Researcher: The target is Regulation of enolase 1, from Pseudomonadota, possibly a single domain of it: MFEQASWLNQPTEWTLDDGTLRVTSDDKTDFWRKTSYGFIRDSGHFFGVATDGDFTAQMHVAGHYATLYDQAGLMVRIDEEHWIKCGVEFSDGQLWLSTVLTAGQSDWAVSAAPAMPNGFWLRVTVSEGVIRVQYSVDGKLWPLLRLAPFPASARYLVGPMCCTPERGGLEVAFSQFSAGPAQRKDLHDLT

The starting nanobody, numbered sequentially along its chain, is: EVQLVESGGGLVQPGGSLRLSCAASGYTFSINVMGWYRQAPGKGREFVAAILKDGDSSYADSVKGRFTISRDNSKNTVYLQMNSLRAEDTAVYYCAAARSYKGPPAYWGQGTQVTVSS

The predicted pose of the binder on its target:
């Protein structure tokens, strides 16, 4: 449900039909801040929905990743210095689960990804200055991917994100998007 | 395999200028980042400036406004124009290169000495 969503860096080719957002990425797009050489990239595609404070959002993602740093998932954004992108990223000949947490500078982590032939789901919960990122390959079990501090805010933007730093033309489909009140599930309740 | 060769170092008075060059050879098509680091006696190596194939550049705060990095992609060469030089700019300057702006340099030159002294 992408009502009232707006683009940061609208892609040249995209459609929204029956709750499915389809994007073809523009050339050399990324979200990255300073780490290593001081470069700032804020050219990635992000289709954001505003929240009223703390929230849980989830979404299904499927893409045709092939080139180094092809990536797609969810972004939560306060401003250009405070955001997280999470999902998958293609690197070293394979797909990884990936997060980049940015608080002035980018902090990137990857972990082994399970097989995802039909895409996968992401869930993020921002509550009480903490972000919890979970993923699912079956829509039923939601292992933790990342837990981190995240600034408390009255308003966040959350939604689909994709980037291709080394090329253009990544095709990604985002579906089953929902955003609502923050879930009150125990950390070890993986449902 | 990438080799980096620096040139242009030397002795210069405070307020003077120097231009460093670094030529890359070997398998250079994958190299997106070229740049410069420097190391003063008794100190660690520090970032100076970097430039991407598209011309986007980044500078350490200590050199911003005084140094200009540029790149000739047809020659696989990066340049560092150093103006308004100060004694604290005295260092060995190293050319560096990497595939991506996300990770540290993978390739280093041998260095060229820059000395700023009265």
């Amino acid at each position: 449900m992408f009502e009232q969503a707006s683009w940061l860096n609208q892609p040249t080719e995209w459609t929204l039909d029956d709750g499915t957002l389809r994007v073809t990425s523009d050339d050399k797009t990324d979200f990255w801040r300073k780490t290593s050489y001081g470069f700032i990239r804020d050219s990635g595609h992000f289709f954001g929905v505003a929240t009223d404070g703390d929230f849980t959002a989830q979404m299904h993602v499927a893409g045709h990743y092939a080139t180094l740093y092809d990536q797609a998932g969810l972004m939560v954004r306060i401003d250009e210095e405070h955001w997280i992108k999470c999902g998958v990223e293609f690197s070293d000949g394979q797909l990884w689960l990936s997060t980049v947490l940015t608080a002035g500078q980018s902090d990137w982590a990857v972990s082994a990804a399970p097989a995802m032939p039909n895409g996968f789901w992401l869930r993020v919960t921002v509550s009480e200055g903490v972000i919890r990122v979970q993923y699912s390959v079956d829509g039923k079990l939601w292992p933790l991917l990342r837990l981190a501090p995240f600034p408390a805010s009255a308003r966040y933007l959350v939604g689909p994100m994709c980037c291709t730093p080394e090329r253009g033309g990544l095709e990604v489909a985002f579906s089953q998007f929902s955003a609502g009140p923050a879930q009150r599930k125990d950390l070890h309740d993986l449902t | 395999e990438v080799q980096l060769v620096e040139s242009g170092g030397g002795l210069v008075q405070p307020g003077g200028s120097l231009r460093l060059s670094c030529a890359a050879s070997g398998y250079t098509f994958s190299i997106n980042v070229m740049g410069w680091y420097r190391q003063a006696p008794g100190k660690g190596r520090e970032f100076v400036a970097a430039i991407l194939k598209d011309g986007d550049s980044s500078y350490a705060d200590s050199v911003k406004g005084r140094f200009t990095i540029s790149r000739d992609n047809s020659k696989n060469t990066v340049y560092l124009q150093m103006n308004s030089l100060r004694a604290e700019d005295t260092a060995v300057y190293y050319c560096a290169a990497a595939r991506s702006y996300k990770g540290p340099p993978a390739y280093w030159g041998q260095g060229t000495q820059v000395t700023v002294s009265s």

All structures and binding effects here are predicted by computation, not measured in a laboratory.

What does A98L do, in the nanobody's CDR3?

Modeller: It is computed to be strongly unfavorable, so the starting design stays. Alanine only grazes the target's Y37, while leucine presses against it. The backbone hydrogen bond from the binder's G103 shifts from that tyrosine to the target's S36, suggesting that extra bulk disturbs how the loops fit together.

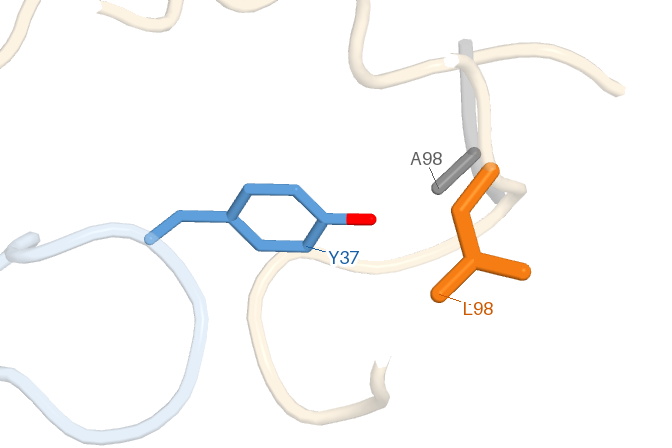
A98L beside the target's Y37, with the old side chain gray, the new one orange and target residues blue. Dashes in these pictures mark polar contacts in a single prediction; some don't hold up in repeat predictions, and the text doesn't count them.

Researcher: What about S58L, in CDR2?

Modeller: The calculation sees essentially no difference, and serine stays. Serine hydrogen-bonds to the backbone of the target's Y37 and touches its F39. Leucine gives up the bond but lies against the target's G38 and F39, so nonpolar contact may offset the loss.

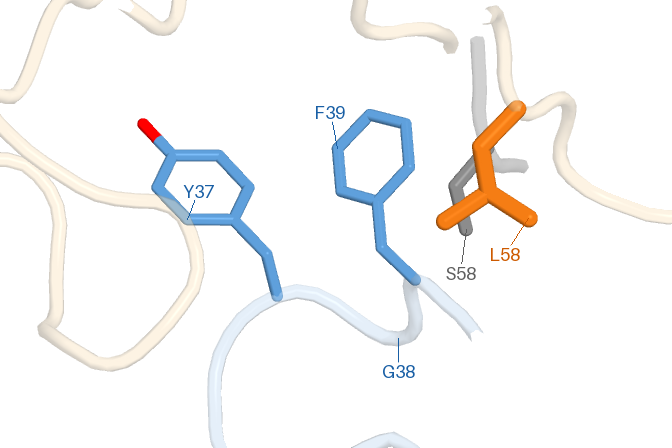
S58L with the target's Y37, G38 and F39.

Researcher: How does K102I/P104A fare, in CDR3?

Modeller: The pair is heavily disfavored by the calculation and is dropped. Lysine forms salt bridges with the target's D30 and E89 and lies along its W32 and Y69. Isoleucine touches W32 and W108 but has nothing to offer the acids. Binder position 104 makes little contact either way, though losing proline could loosen the loop. This mutant cannot separate the two effects.

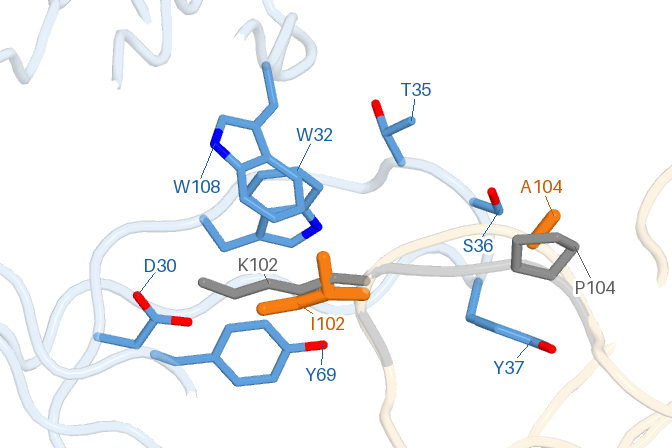
K102I/P104A with target residues including D30, W32, Y69 and W108.

Researcher: And G103E, in the same loop?

Modeller: It is computed to be favorable and becomes the best design so far. Glutamate keeps glycine's backbone hydrogen bond to the target's Y37, and also rests against the target's Y69 and hydrogen-bonds to it. A carboxylate is a good partner for a tyrosine hydroxyl, which probably outweighs the contacts lost by the binder's S100 and K102.

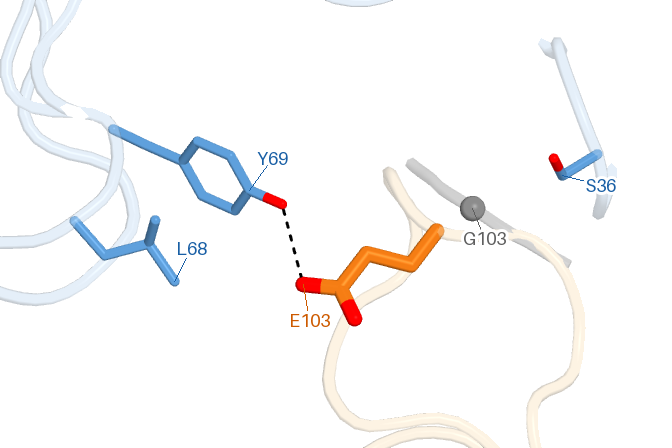
G103E with the target's S36, L68 and Y69.

Researcher: What happens when A98G is added?

Modeller: The calculation favors it, so the best design so far is now A98G/G103E. Where alanine only brushed the target's Y37, the backbones of binder G98 and A97 both hydrogen-bond to it. The binder's own framework Y37 meets it too, although E103 loses its bond there. Removing the methyl group seems to let the target's tyrosine settle closer, which fits the result with leucine.

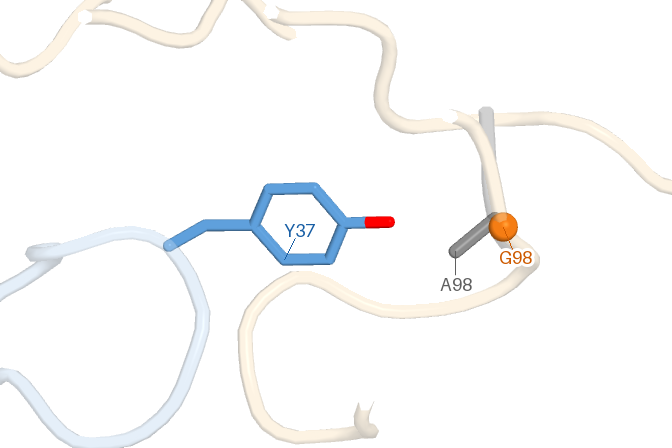
A98G beside the target's Y37.

Researcher: What does P105Y do, further along CDR3?

Modeller: This change is computed to be very unfavorable, and proline stays. Both residues lie against the target's Y37, and tyrosine adds a backbone hydrogen bond to it. However, the binder's framework Y37 loses its contacts with the target's S36 and Y37, and binder F47 loses the target's G38. The larger ring may push the target's loop away from the framework.

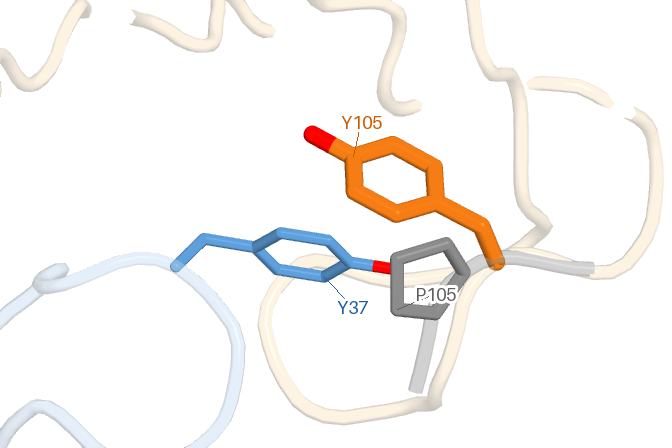
P105Y beside the target's Y37.

Researcher: What is the prediction for E103F?

Modeller: It is strongly disfavored, so glutamate remains. Phenylalanine keeps the backbone hydrogen bond that this position now makes to the target's S36, but leaves the target's Y69 for W108. The binder's K102 also loses Y69. An aromatic contact apparently cannot replace the polar pairing with that tyrosine.

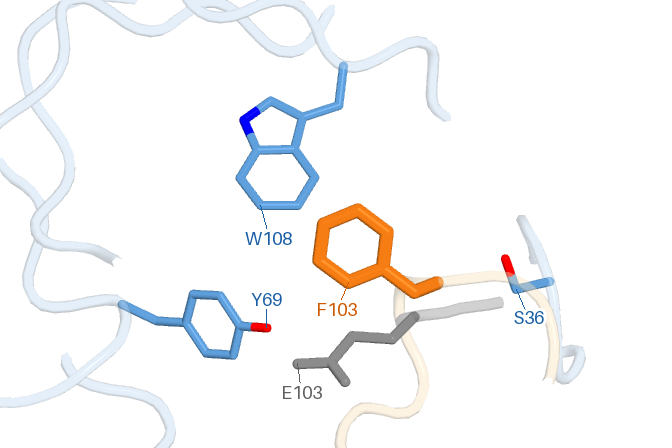
E103F with the target's S36, Y69 and W108.

Researcher: How about K102I by itself?

Modeller: It is computed to be unfavorable and is not kept. Isoleucine still touches the target's W32 and Y69, and adds W108 and a backbone hydrogen bond to S36. The salt bridges to the target's D30 and E89 disappear, however. This site mixes rings with acids, and a purely nonpolar side chain likely satisfies only the rings.

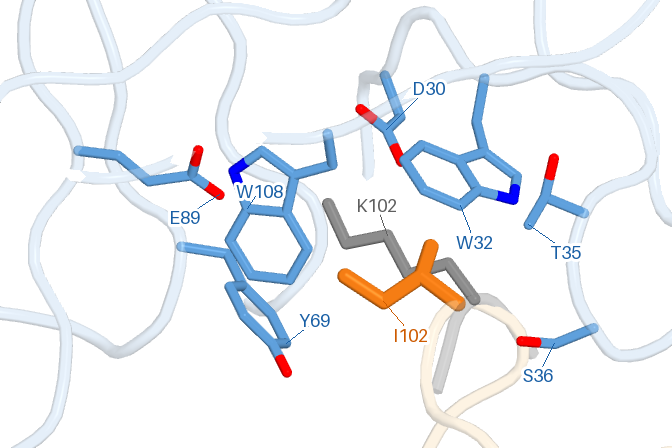
K102I with target residues including D30, W32, Y69, E89 and W108.

Researcher: What comes of S100R/K102R?

Modeller: The pair is favored by the calculation and joins A98G/G103E in the best design so far. Serine at 100 makes only glancing contact, whereas arginine stretches along the target's L68 and Y69 and forms a salt bridge with its E166. Arginine at 102 retains lysine's contacts with the target's W32, Y69 and E89, but not the bridge to D30. The new contacts are at 100, though neither change is tested alone.

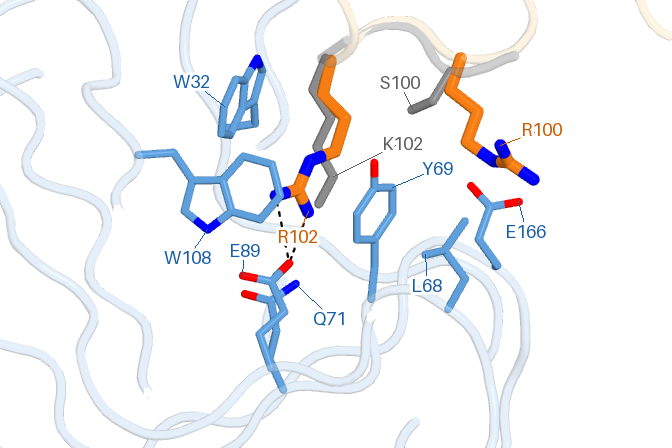
S100R/K102R with target residues including W32, L68, Y69, E89 and E166.

Researcher: Does S57G, in CDR2, make a difference?

Modeller: It is computed to be about neutral, so serine stays. Both residues merely skim the target's F39, leaving little to gain or lose at the interface.

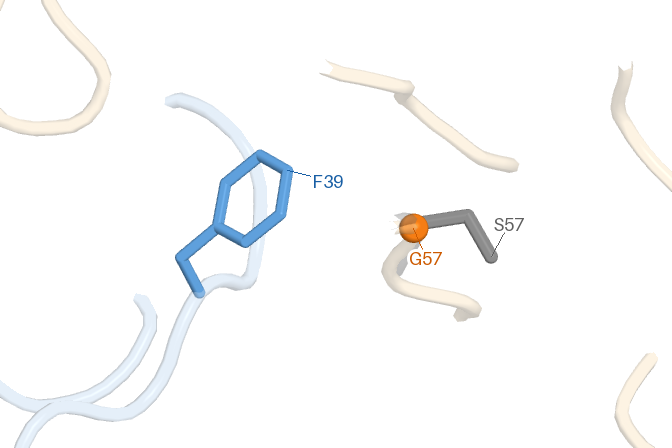
S57G near the target's F39.

Researcher: And R100I/P105L?

Modeller: The calculation disfavors this mutant, and it is set aside. Isoleucine touches the target's E166 without a salt bridge and leaves its L68 and Y69, though it gains a backbone hydrogen bond to the target's Y37. Leucine meets that tyrosine as proline did, but the binder's Y37, F47 and A50 each lose contact with part of the same target loop. Either change could be responsible.

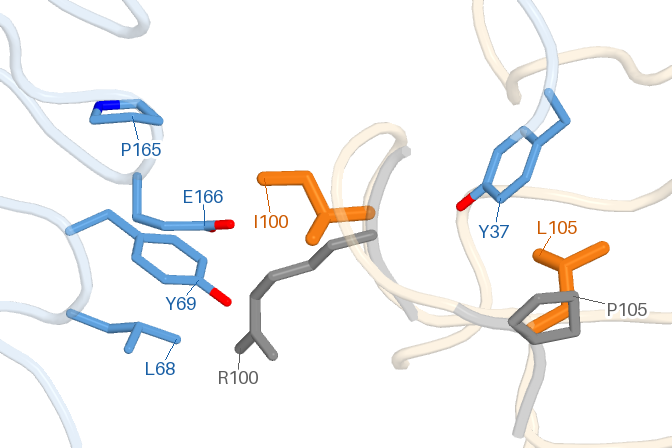
R100I/P105L with the target's Y37, L68, Y69, P165 and E166.

Researcher: What does E103G/P104R give?

Modeller: It is computed to be unfavorable by a wide margin, and neither change is kept. Glycine preserves the backbone bond to the target's S36 but loses the hydrogen bond to its Y69, undoing an earlier gain. Arginine at 104, like proline, hardly reaches the target, so any cost there might come through loop shape.

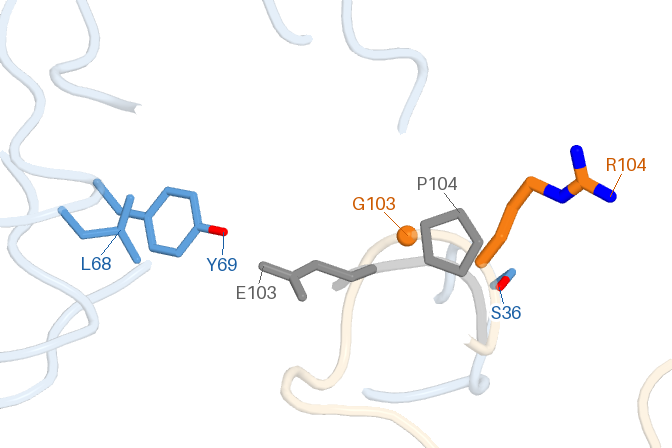
E103G/P104R with the target's S36, L68 and Y69.

Researcher: How does S58F compare with the best design so far?

Modeller: It is sharply disfavored by the calculation, so serine stays. Phenylalanine keeps the contacts with the target's G38 and F39 and reaches I40, but loses the hydrogen bond to the target's Y37 backbone. Leucine lost that bond without a net penalty in the starting design, so the bond alone is an unlikely explanation. The rigid ring may fit poorly here.

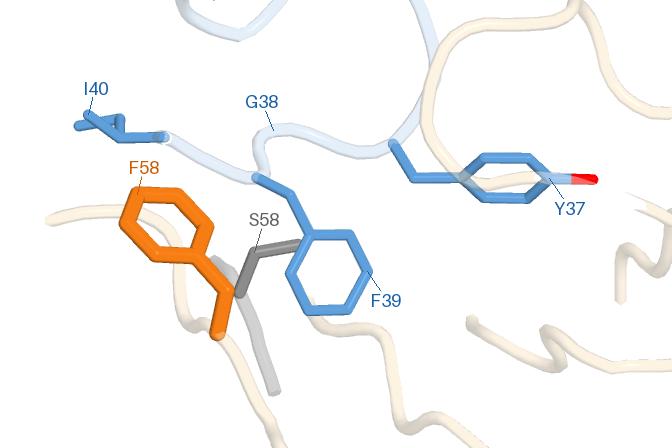
S58F with the target's Y37, G38, F39 and I40.

Researcher: What about G98N?

Modeller: This change is computed to be unfavorable, and glycine is retained. Asparagine scarcely contacts the target's Y37, and the backbone hydrogen bonds to it from binder positions 97 and 98 both vanish. With alanine and leucine also faring worse than glycine, the likely requirement is space.

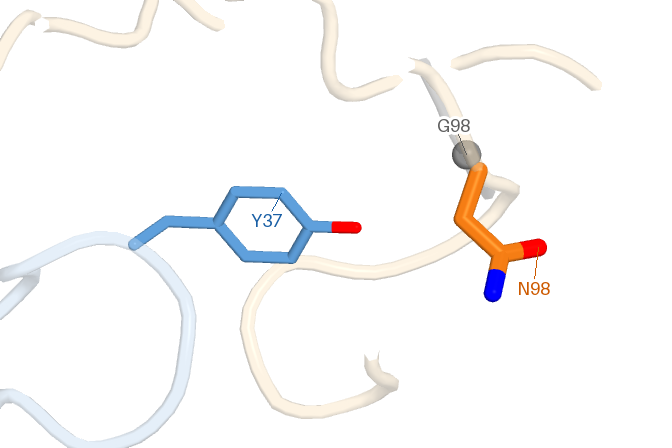
G98N beside the target's Y37.

Researcher: What is the outcome of R102S/P104E?

Modeller: The calculation disfavors it, so the design is unchanged. Serine still touches the target's W32 but loses Y69 and the salt bridge to E89, while glutamate at 104 stays at the fringe. The binder's R100 gains a bridge to the target's D30 and leaves L68. The shorter reach at 102 is a plausible cause, but the lost proline may contribute.

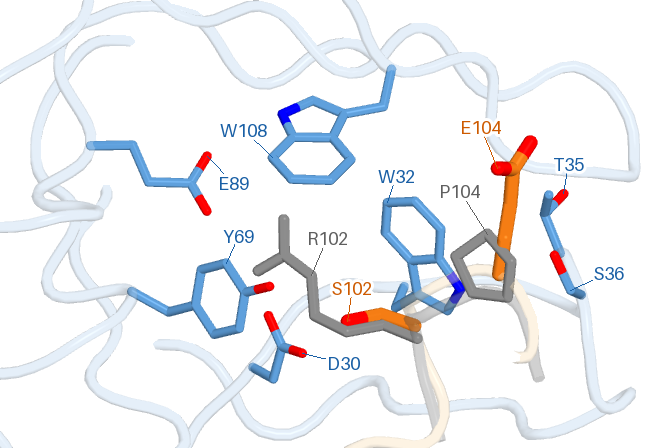
R102S/P104E with target residues including D30, W32, Y69 and E89.

Researcher: And R102Q?

Modeller: It is computed to make little difference, and arginine stays. Glutamine keeps the contacts with the target's W32 and Y69, and trades the E89 salt bridge for hydrogen bonds to D30 and, through the backbone, to S36. This suggests that a long side chain with a polar tip can serve without a positive charge.

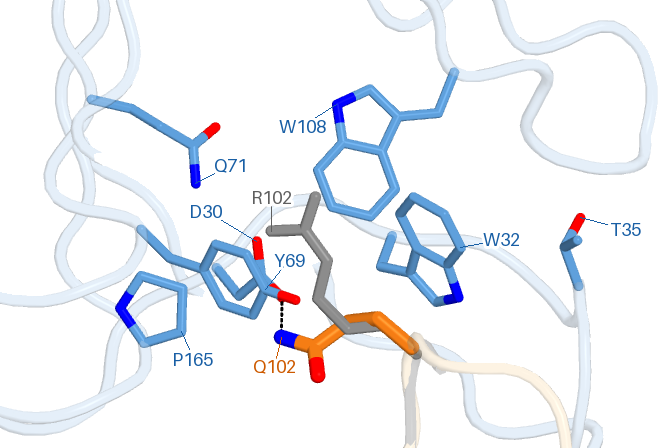
R102Q with target residues including D30, W32, Y69 and W108.

Researcher: What does A106P do, at the end of CDR3?

Modeller: The calculation is indifferent, and alanine is kept. Alanine brushes the target's Y37, whereas proline has no consistent contact. The binder's R102 gains a backbone hydrogen bond to the target's S36, with no evident net benefit.

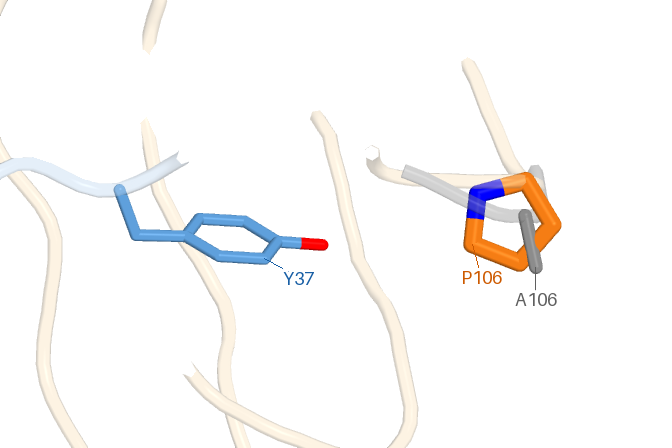
A106P near the target's Y37.

Researcher: How does Y101L/P105S fare?

Modeller: It is computed to be strongly unfavorable and is dropped. The mutant has no reliably predicted binding position, so its contacts cannot be described. In the best design so far, binder Y101 hydrogen-bonds to the target's D30 and nestles against its W32, F39 and R41, while binder P105 rests on the target's Y37. Leucine lacks the ring and hydroxyl, and serine lacks proline's rigidity, so either loss could matter.

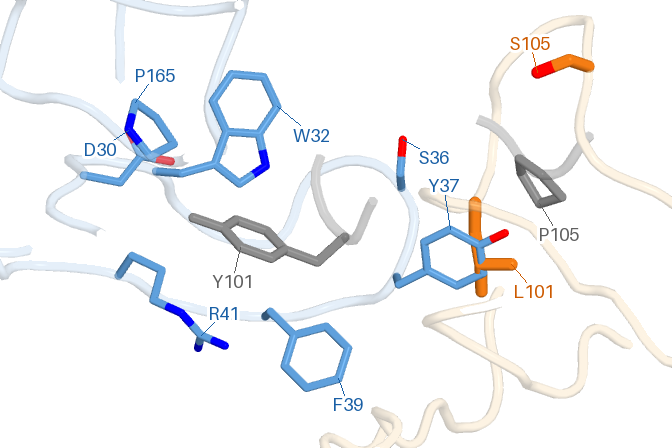
Y101L/P105S laid onto the earlier design's pose, with target residues including D30, W32, Y37, F39 and R41.

Researcher: Which design is best overall?

Modeller: It is A98G/S100R/K102R/G103E, predicted to bind far better than the start, with a confidently modelled interface. Its sequence is: EVQLVESGGGLVQPGGSLRLSCAASGYTFSINVMGWYRQAPGKGREFVAAILKDGDSSYADSVKGRFTISRDNSKNTVYLQMNSLRAEDTAVYYCAAGRRYREPPAYWGQGTQVTVSS

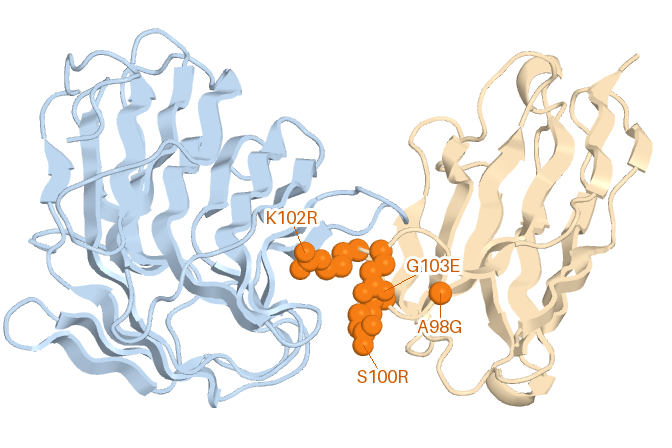
The whole final complex, with the target pale blue, the binder pale orange and side chains that differ from the start as orange spheres.

Researcher: What does this target want from a binder?

Modeller: The predictions favor a close fit around the target's loop from S36 to F39. The binder's V33, Y37, F47, A50 and P105 surround the target's Y37, and glycine at 98 appears to give it room to bond with the CDR3 backbone. In CDR2, L52 and S58 cover the target's F39, and D56 pairs with its R41.

Against the neighbouring rings and acids, the predictions favor side chains that combine nonpolar surface with a polar tip. That means glutamate at 103 for the target's Y69, and arginine or glutamine at 102 along its W32 and Y69. Arginine at 100, reaching the target's E166, and tyrosine at 101, bonding to its D30, also fit this pattern, though their support comes only from paired changes.

The calculation argues against any of the tested side chains at 98, phenylalanine at 58 or 103, isoleucine at 102 and tyrosine at 105. Keeping P104 is prudent, since every mutant replacing it fares worse, although it is never changed alone. Positions 57 and 106 tolerate the changes tried, with no predicted gain.